# Mutational analysis of a minibinder against an Aspergillus DUF6924 protein

The starting design was a 64-residue helical minibinder docked against a DUF6924 domain-containing protein from Aspergillus. All structures and outcomes came from a structure prediction model and may not reflect real binding.

Target: MSLIPIICTHEVSPTVITSILSTAYEASSKIDSPPSLILIMTADAAELQKYTEDSVTMPPVESLQYPFLGWDIGKIAEFLQEDASETVVDYTTFLVADEKTASDEDTLLLIYSIEDSLESIRLCASYANSQAVSVSIATTDVGELWSLADEDGVYRGGPQRPPPRKGGEAPRKQL

Starting design: MSRRERRRRIRLELLLKLLEYLLAVFKYQIRKAARNGEDVSDEVEVYERMAEWIEDFREYVRSQ

Backbone model:
């Protein structure tokens, strides 16, 4: 089973990461989606090779290292493609804990990167596990998530009721 | 590697990811049933057979 990497580009505390993971996995358990996220605290390719399917990160997270501090998304995507492609770590789909994560304590940036293309969508914590997996295995895509995102650009599960009649995103059926 | 071979490799890798995820979901459901006191011995045997086949398929995909 592939594990979806979480990369911290900003100093996001262990308490915040713990809260996000706990929220994501609690929500995913309601649909029998297993915990699938791995917090990457090393840029050393040899250490990535040691991960197994059991290396999933379970809360609580008690300490963090930040080898990716200040990295841009393209550099992270290149690192994963070069060093994670023969490991349990997914190299096309990853989550970024960034400055906005540190400030709102509830969102991660989902990245889908294949060939020369990069797509992104911000997810609230409760959807971080299920939607990262769905994008990774192509049961949804970033474009669909964008079509269901709230006005602030964060995907929170899509509209549960018709939106107000204003220049906003049109509601979409959910299946 | 030709374009055709690259597209084939990408499709096989995606199929492998899907199969591995489904196996993980099955494992999760088996563990949940066992915690609730159910006898899951038949399901564990099916899981072990599927895991073995998926390992062989992974080696096939990696050889492409």
């Amino acid at each position: 089973m592939s594990l979806i990497p979480i990369i911290c580009t900003h100093e996001v505390s262990p308490t915040v990461i713990t809260s996000i993971l706990s929220t994501a996995y609690e929500a995913s358990s309601k649909i029998d989606s297993p915990p699938s996220l791995i917090l990457i605290m090393t840029a050393d390719a040899a250490e990535l090779q040691k991960y197994t399917e059991d290396s999933v990160t379970m809360p609580p997270v008690e300490s963090l290292q930040y080898p990716f501090l200040g990295w841009d998304i393209g550099k992270i995507a290149e690192f994963l493609q070069e060093d994670a492609s023969e490991t349990v770590v997914d190299y096309t789909t990853f989550l970024v804990a960034d400055e906005k994560t540190a400030s709102d304590e509830d969102t991660l940036l989902l990245i889908y990167s294949i060939e020369d293309s990069l797509e992104s969508i911000r997810l609230c914590a409760s959807y971080a596990n299920s939607q990262a997996v769905s994008v990774s295995i192509a049961t949804t895509d970033v474009g669909e998530l964008w079509s269901l995102a709230d006005e602030d650009g964060v995907y929170r599960g899509g509209p549960q009721r018709p939106p107000p009649r204003k220049g906003g995103e049109a509601p979409r059926k959910q299946l | 590697m030709s374009r055709r071979e690259r597209r084939r490799r990408i499709r096989l890798e995606l199929l492998l990811k899907l199969l591995e995820y489904l196996l993980a979901v099955f494992k999760y459901q088996i563990r949940k049933a066992a915690r609730n006191g159910e006898d899951v011995s038949d399901e564990v045997e099916v899981y072990e057979r599927m895991a073995e086949w998926i390992e062989d398929f992974r080696e096939y995909v990696r050889s492409q």

The binder's first helix formed most of the interface. Its Glu13 hydrogen-bonded to target Tyr91, Lys17 engaged target Asp90 and Thr92, and Leu14 and Tyr21 lay against target Ile137. Further along, Glu20 and Ala24 rested on target Met1, while Tyr28, Gln29 and Lys32 gathered around target Asp32. From the second helix, Arg62 paired with target Glu86.

Each design was made from the incumbent, the best binder up to that point, and compared with it.

## 1. K17Q

In silico, the K17Q variant's affinity declined steeply relative to the incumbent. Lys17 had formed a salt bridge with target Asp90 and a hydrogen bond to target Thr92. Glutamine is shorter and uncharged, and the variant had no reliable pose, suggesting that the charge pair anchored the helix.

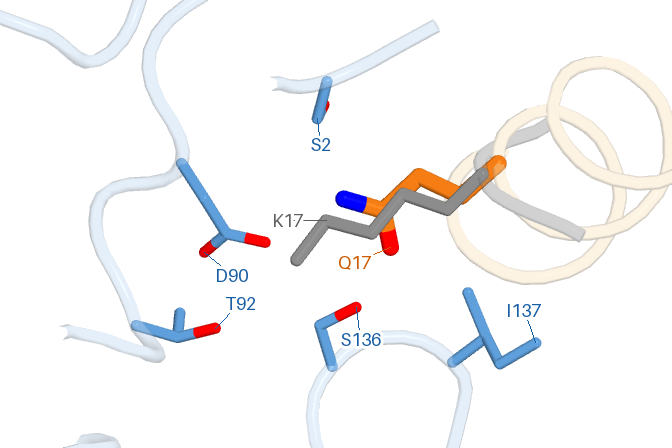
K17Q near target Asp90 and Thr92, with the old side chain gray, the new one orange and target residues blue. Here and below, any dashes link polar atoms that lie close in one sampled model; the description keeps to bonds found in a majority of the models.

## 2. L15E and V25Q

Given L15E and V25Q, the design was expected to surpass the incumbent in binding, and both mutations were carried forward. Val25 had only grazed target Asp32 and Pro34, whereas Gln25 hydrogen-bonded to the Asp32 backbone. Position 15 made no stable contact before or after, and Leu14 lost its packing on target Ile137. Neither mutation could be credited alone.

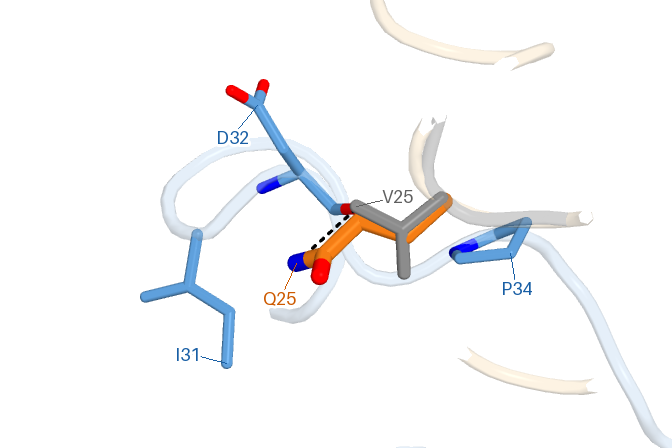
V25Q beside target Ile31, Asp32 and Pro34.

## 3. L18F

With L18F, the binder appeared to hold the target about as tightly in the model, so Leu18 stayed. Leucine had skimmed target Ile137, while the larger phenylalanine packed against both Ile137 and Thr139. The added contact brought no evident benefit.

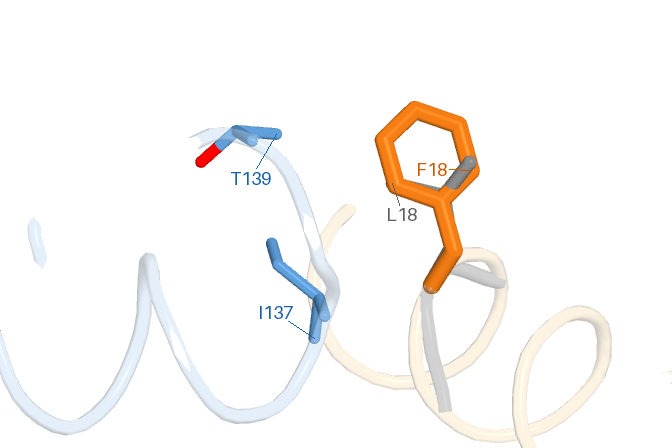
L18F with target Ile137 and Thr139.

## 4. Q25V and Q29K

Q25V and Q29K were introduced together, and predicted affinity held steady, leaving the incumbent in place. Val25 gave up the backbone hydrogen bond to target Asp32. Lys29 leaned on Asp32 as glutamine had, without forming a salt bridge. Either the hydrogen bond mattered little or the lysine offset its loss.

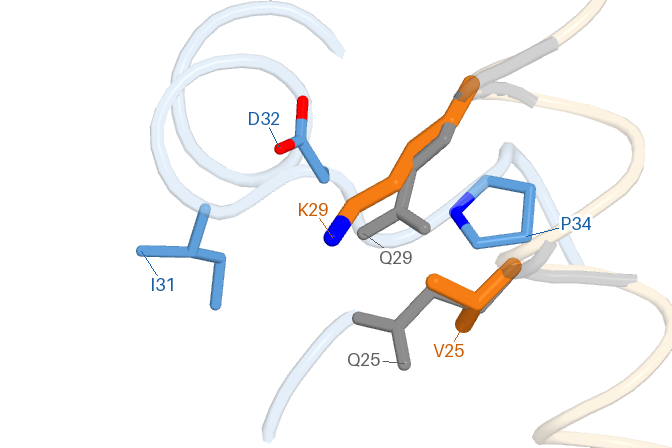
Q25V and Q29K near target Ile31, Asp32 and Pro34.

## 5. L18W and Y21W

For L18W with Y21W, computed affinity was compromised. Trp18 packed on target Ile137 more fully than leucine had. Trp21 retained target Val133 and Ile137 but lost the tyrosine's hydrogen bond to Ser33 and its packing on Pro34. Those losses, or crowding by two bulky rings, may have been responsible.

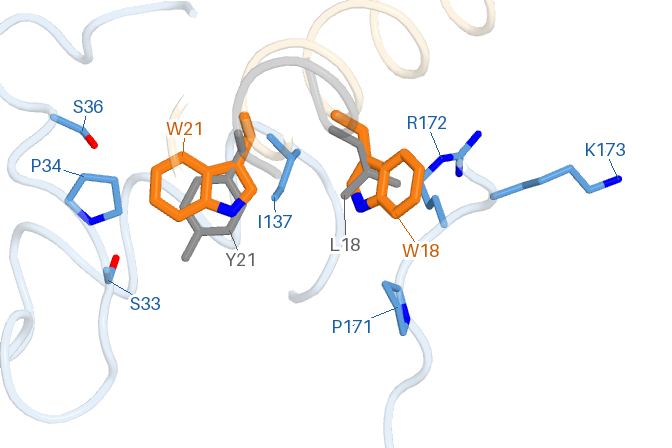
Y21W and L18W with target Ser33, Pro34 and Ile137.

## 6. I10V and Y28Q

In silico, the affinity of the I10V, Y28Q variant dropped far below the incumbent's. Ile10 had packed on target Ile114 and Glu115, but the shorter valine only brushed Ile114. Gln28 kept target Pro34 and lost the tyrosine's contact with Asp32. New contacts from binder Gln25 to target Asp32 and from binder Lys32 to the target Ser29 backbone evidently did not compensate.

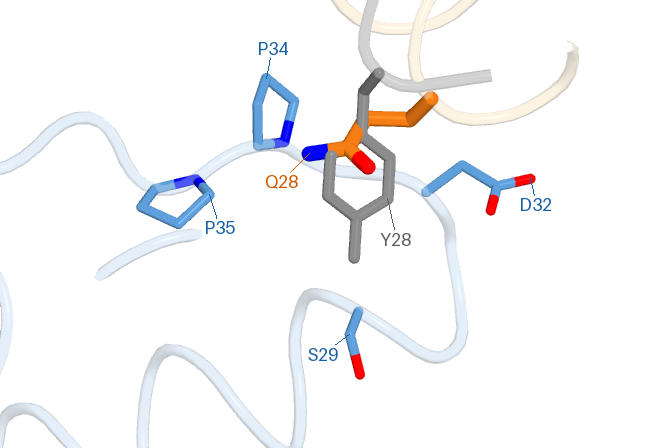
Y28Q among target Ser29, Asp32, Pro34 and Pro35.

## 7. R6Y and K17H

Given R6Y and K17H, the design was expected to fall well short of the incumbent in binding. Arg6 had rested on target Glu115, and the variant could not be placed with confidence. Histidine is shorter than lysine and mostly neutral, so it probably could not sustain the salt bridge to target Asp90, although R6Y may also have contributed.

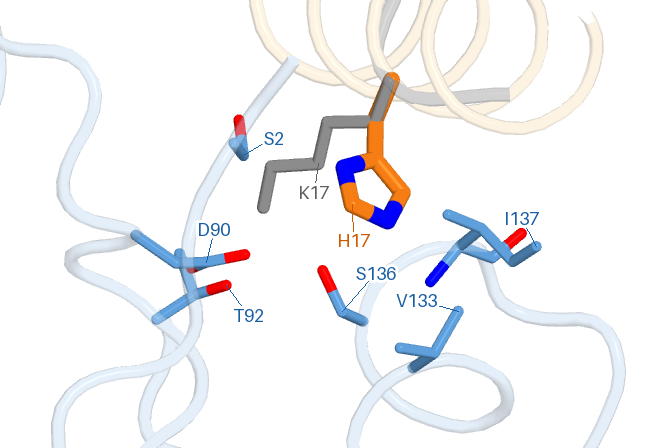
K17H laid onto the earlier design's pose, near target Asp90 and Thr92.

## 8. I10V and Y28S

With I10V and Y28S, the modelled binder appeared to grip the target far less tightly. Val10 had no stable contact, and Ser28 scarcely reached target Pro34, though binder Gln25 gained packing on target Asp32. A ring covers proline in a way serine cannot, but with I10V again present, the cost could not be assigned to position 28 alone.

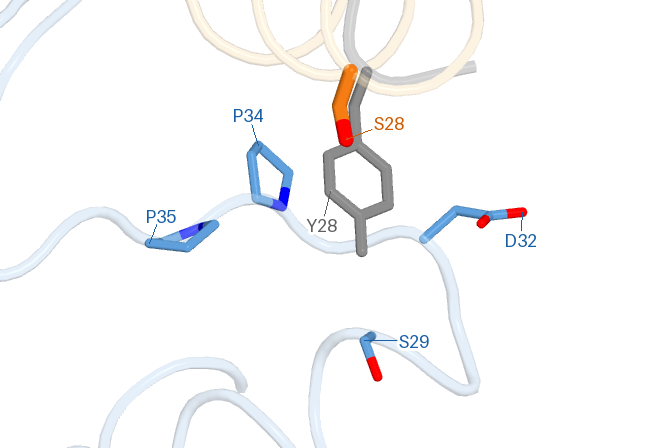
Y28S near target Asp32, Pro34 and Pro35.

## 9. E20V

The binder was modified by E20V, and its predicted affinity fell. Valine still packed on target Met1 and removed a like-charge approach to target Glu53, which now paired with binder Arg58. Leu14 regained target Ile137, but Tyr21 lost its hydrogen bond to target Ser33. These mostly favorable changes did not clearly explain the decline.

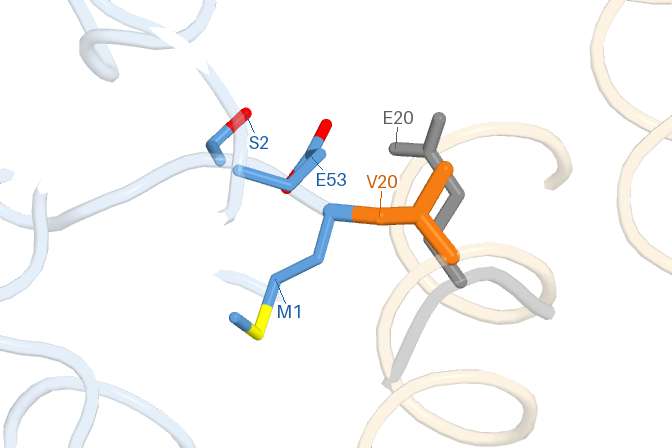
E20V with target Met1, Ser2 and Glu53.

## 10. R6L and E20D

For R6L with E20D, computed affinity was reduced. Leu6 lacked the arginine's contact with target Glu115, and Asp20, one methylene shorter than glutamate, hardly reached target Met1. Ile10 also slipped off target Ile114, while Leu14 recovered target Ile137. Lost reach at either mutated position was a plausible cause.

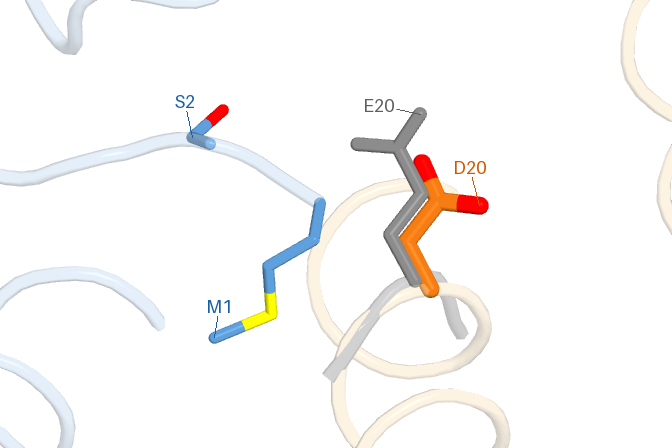
E20D beside target Met1 and Ser2.

## 11. K17E

In silico, the K17E variant's affinity declined sharply relative to the incumbent. No dependable pose emerged. The mutation replaced the positive partner of target Asp90 with a negative charge, presumably turning attraction into repulsion.

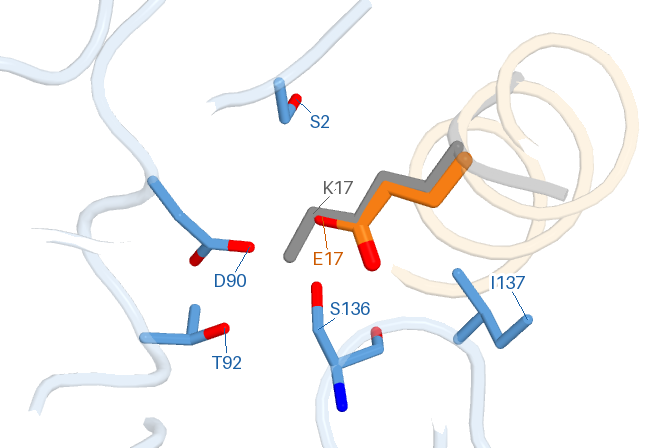
K17E laid onto the earlier design's pose, near target Asp90 and Thr92.

## 12. A24S and Y28K

Given A24S and Y28K, the design was expected to bind far more weakly than the incumbent. Ala24 had sat against target Met1, and Tyr28 against target Asp32 and Pro34. The variant's placement was uncertain, but a polar hydroxyl beside methionine and a flexible chain in place of a ring could each have disrupted packing.

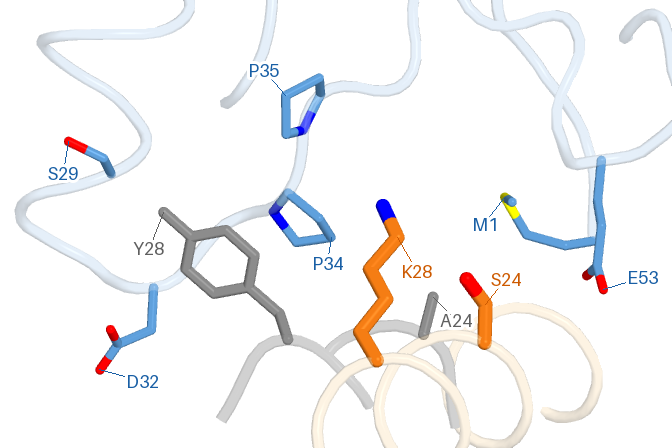
Y28K and A24S with target Met1, Asp32 and Pro34.

## 13. M50Q and R62W

With M50Q and R62W, the binder appeared to bind more tightly in the model, and it became the incumbent. Arg62 had by now only grazed target Glu86, whereas Trp62 laid its broad ring on Glu86 and Thr87. Binder Arg9 gained a salt bridge to Glu86, Glu13 packed on target Tyr91, and Leu14 returned to target Ile137. Position 50 had no stable contact either way, making tryptophan the likelier contributor, though it was not tested alone.

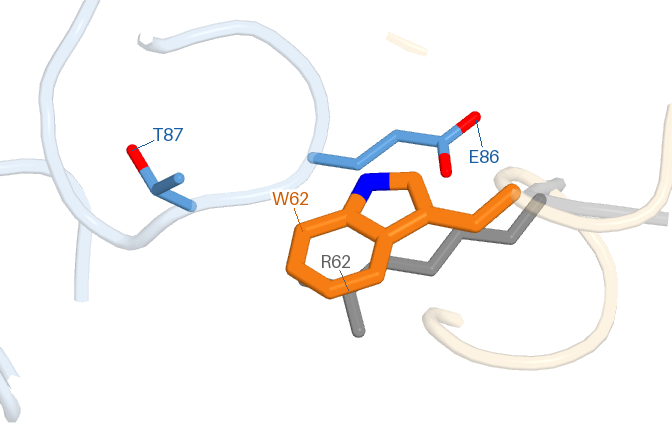
R62W with target Glu86 and Thr87.

## 14. R9K and W62Q

R9K and W62Q were introduced together, and predicted affinity dropped. Lys9 kept the charge but not the salt bridge to target Glu86, and Gln62 made no lasting contact. Binder Glu13 and Leu14 also lost packing, while Gln25 and Gln29 gained contacts with target Asp32. This suggested that the hold around Glu86 helped seat the neighboring part of the first helix.

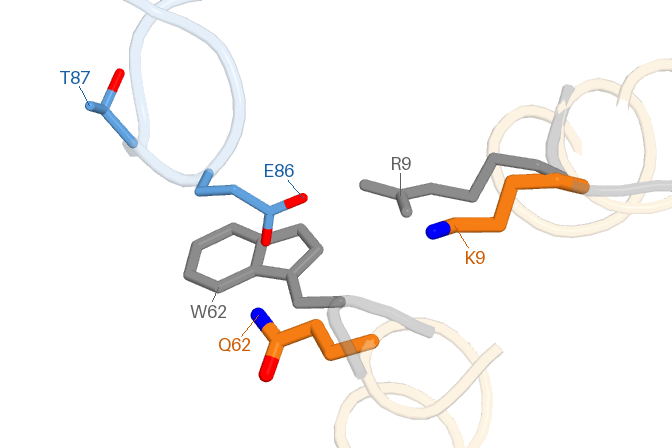
W62Q and R9K near target Glu86 and Thr87.

## 15. L14M and E20K

For L14M with E20K, computed affinity was severely compromised. Leu14 had packed on target Ile137 and Ala138, but methionine touched these and their neighbors only lightly. Lys20 kept target Met1 and paired with target Glu53, while binder Arg58 lost that partner. The Arg9 bridge to target Glu86 and Trp62 packing on target Thr87 also disappeared, so the new charge pair came amid broader losses.

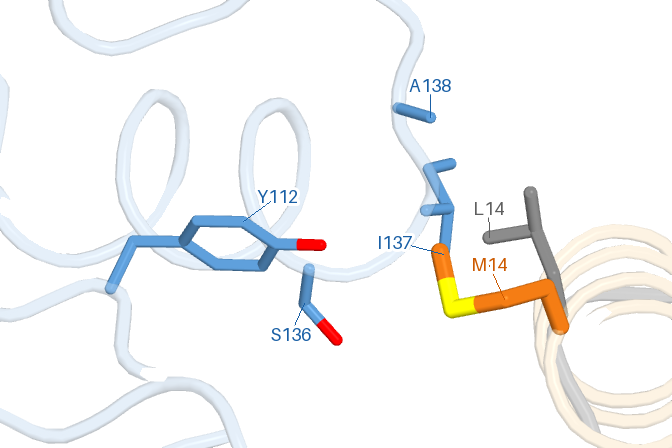
L14M among target Tyr112, Ser136, Ile137 and Ala138.

## 16. K17Q and K27R

In silico, the affinity of the K17Q, K27R variant fell far below the incumbent's. Lys27 had lightly touched target Asp54, and arginine preserved its charge. The variant again lacked a credible pose, as with K17Q alone, pointing to the missing salt bridge with target Asp90.

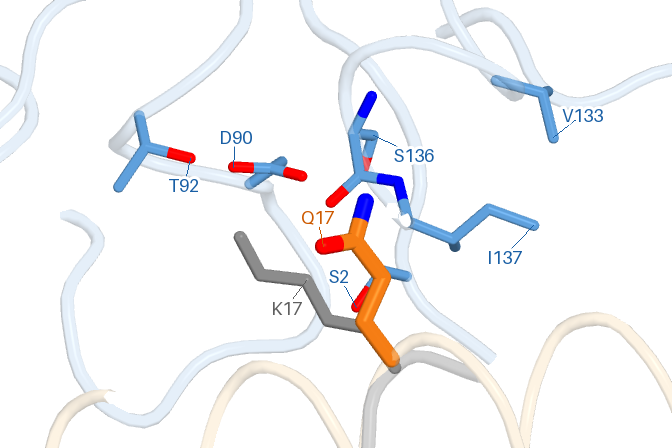
K17Q laid onto the earlier design's pose, near target Asp90 and Thr92.

## 17. L18V

Given L18V, the design was expected to outdo the incumbent in binding, and the mutation was kept. Valine packed on target Ile137, which leucine had only skimmed, and binder Lys17 gained a hydrogen bond to the target Ser136 backbone. Phenylalanine had also reached Ile137 without benefit, so the compact side chain may have helped by letting the helix settle closer.

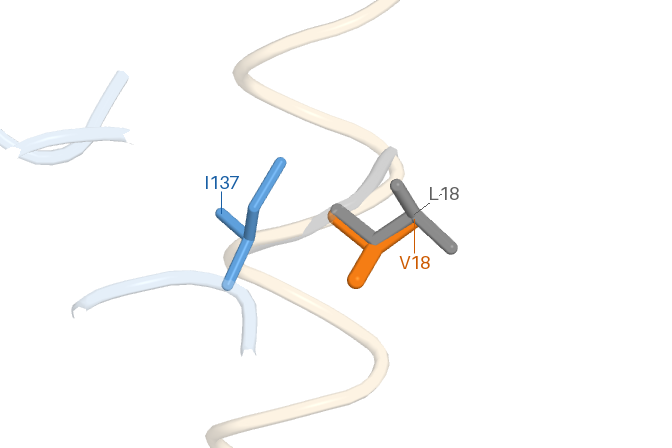
L18V against target Ile137.

## Final design and target preferences

The best design carried L15E, L18V, V25Q, M50Q and R62W. It had a confidently modelled interface and was predicted to bind far better than the starting design.

Final design: MSRRERRRRIRLELELKVLEYLLAQFKYQIRKAARNGEDVSDEVEVYERQAEWIEDFREYVWSQ

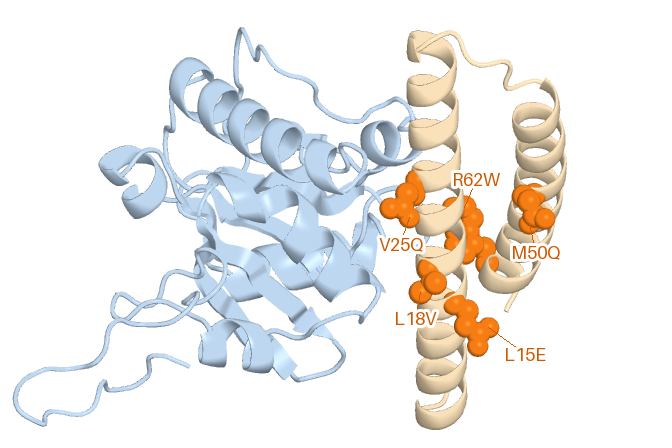
The final complex, with the target pale blue, the binder pale orange and side chains that differ from the start as orange spheres.

The predictions most clearly favored lysine at binder position 17, meeting target Asp90, Thr92 and Ser136. Around target Ile137, they favored leucine at 14, compact valine at 18 and tyrosine at 21. Glutamate at 20 was preferred beside target Met1, despite the nearby Glu53.

Support for the remaining positions came from paired mutations and was less certain. The favored side chains were arginine at 9 and tryptophan at 62 on target Glu86, isoleucine at 10 on target Ile114, alanine at 24 on target Met1, and tyrosine at 28 over target Asp32 and Pro34. Glutamine at 25 suited the Asp32 backbone but was not shown to be necessary.

The predictions argued against neutral or acidic residues at 17, replacing Glu20, adding bulk at 18 and 21 together, and trimming Ile10 while removing the ring at 28. Extra contacts or salt bridges did not by themselves raise predicted affinity.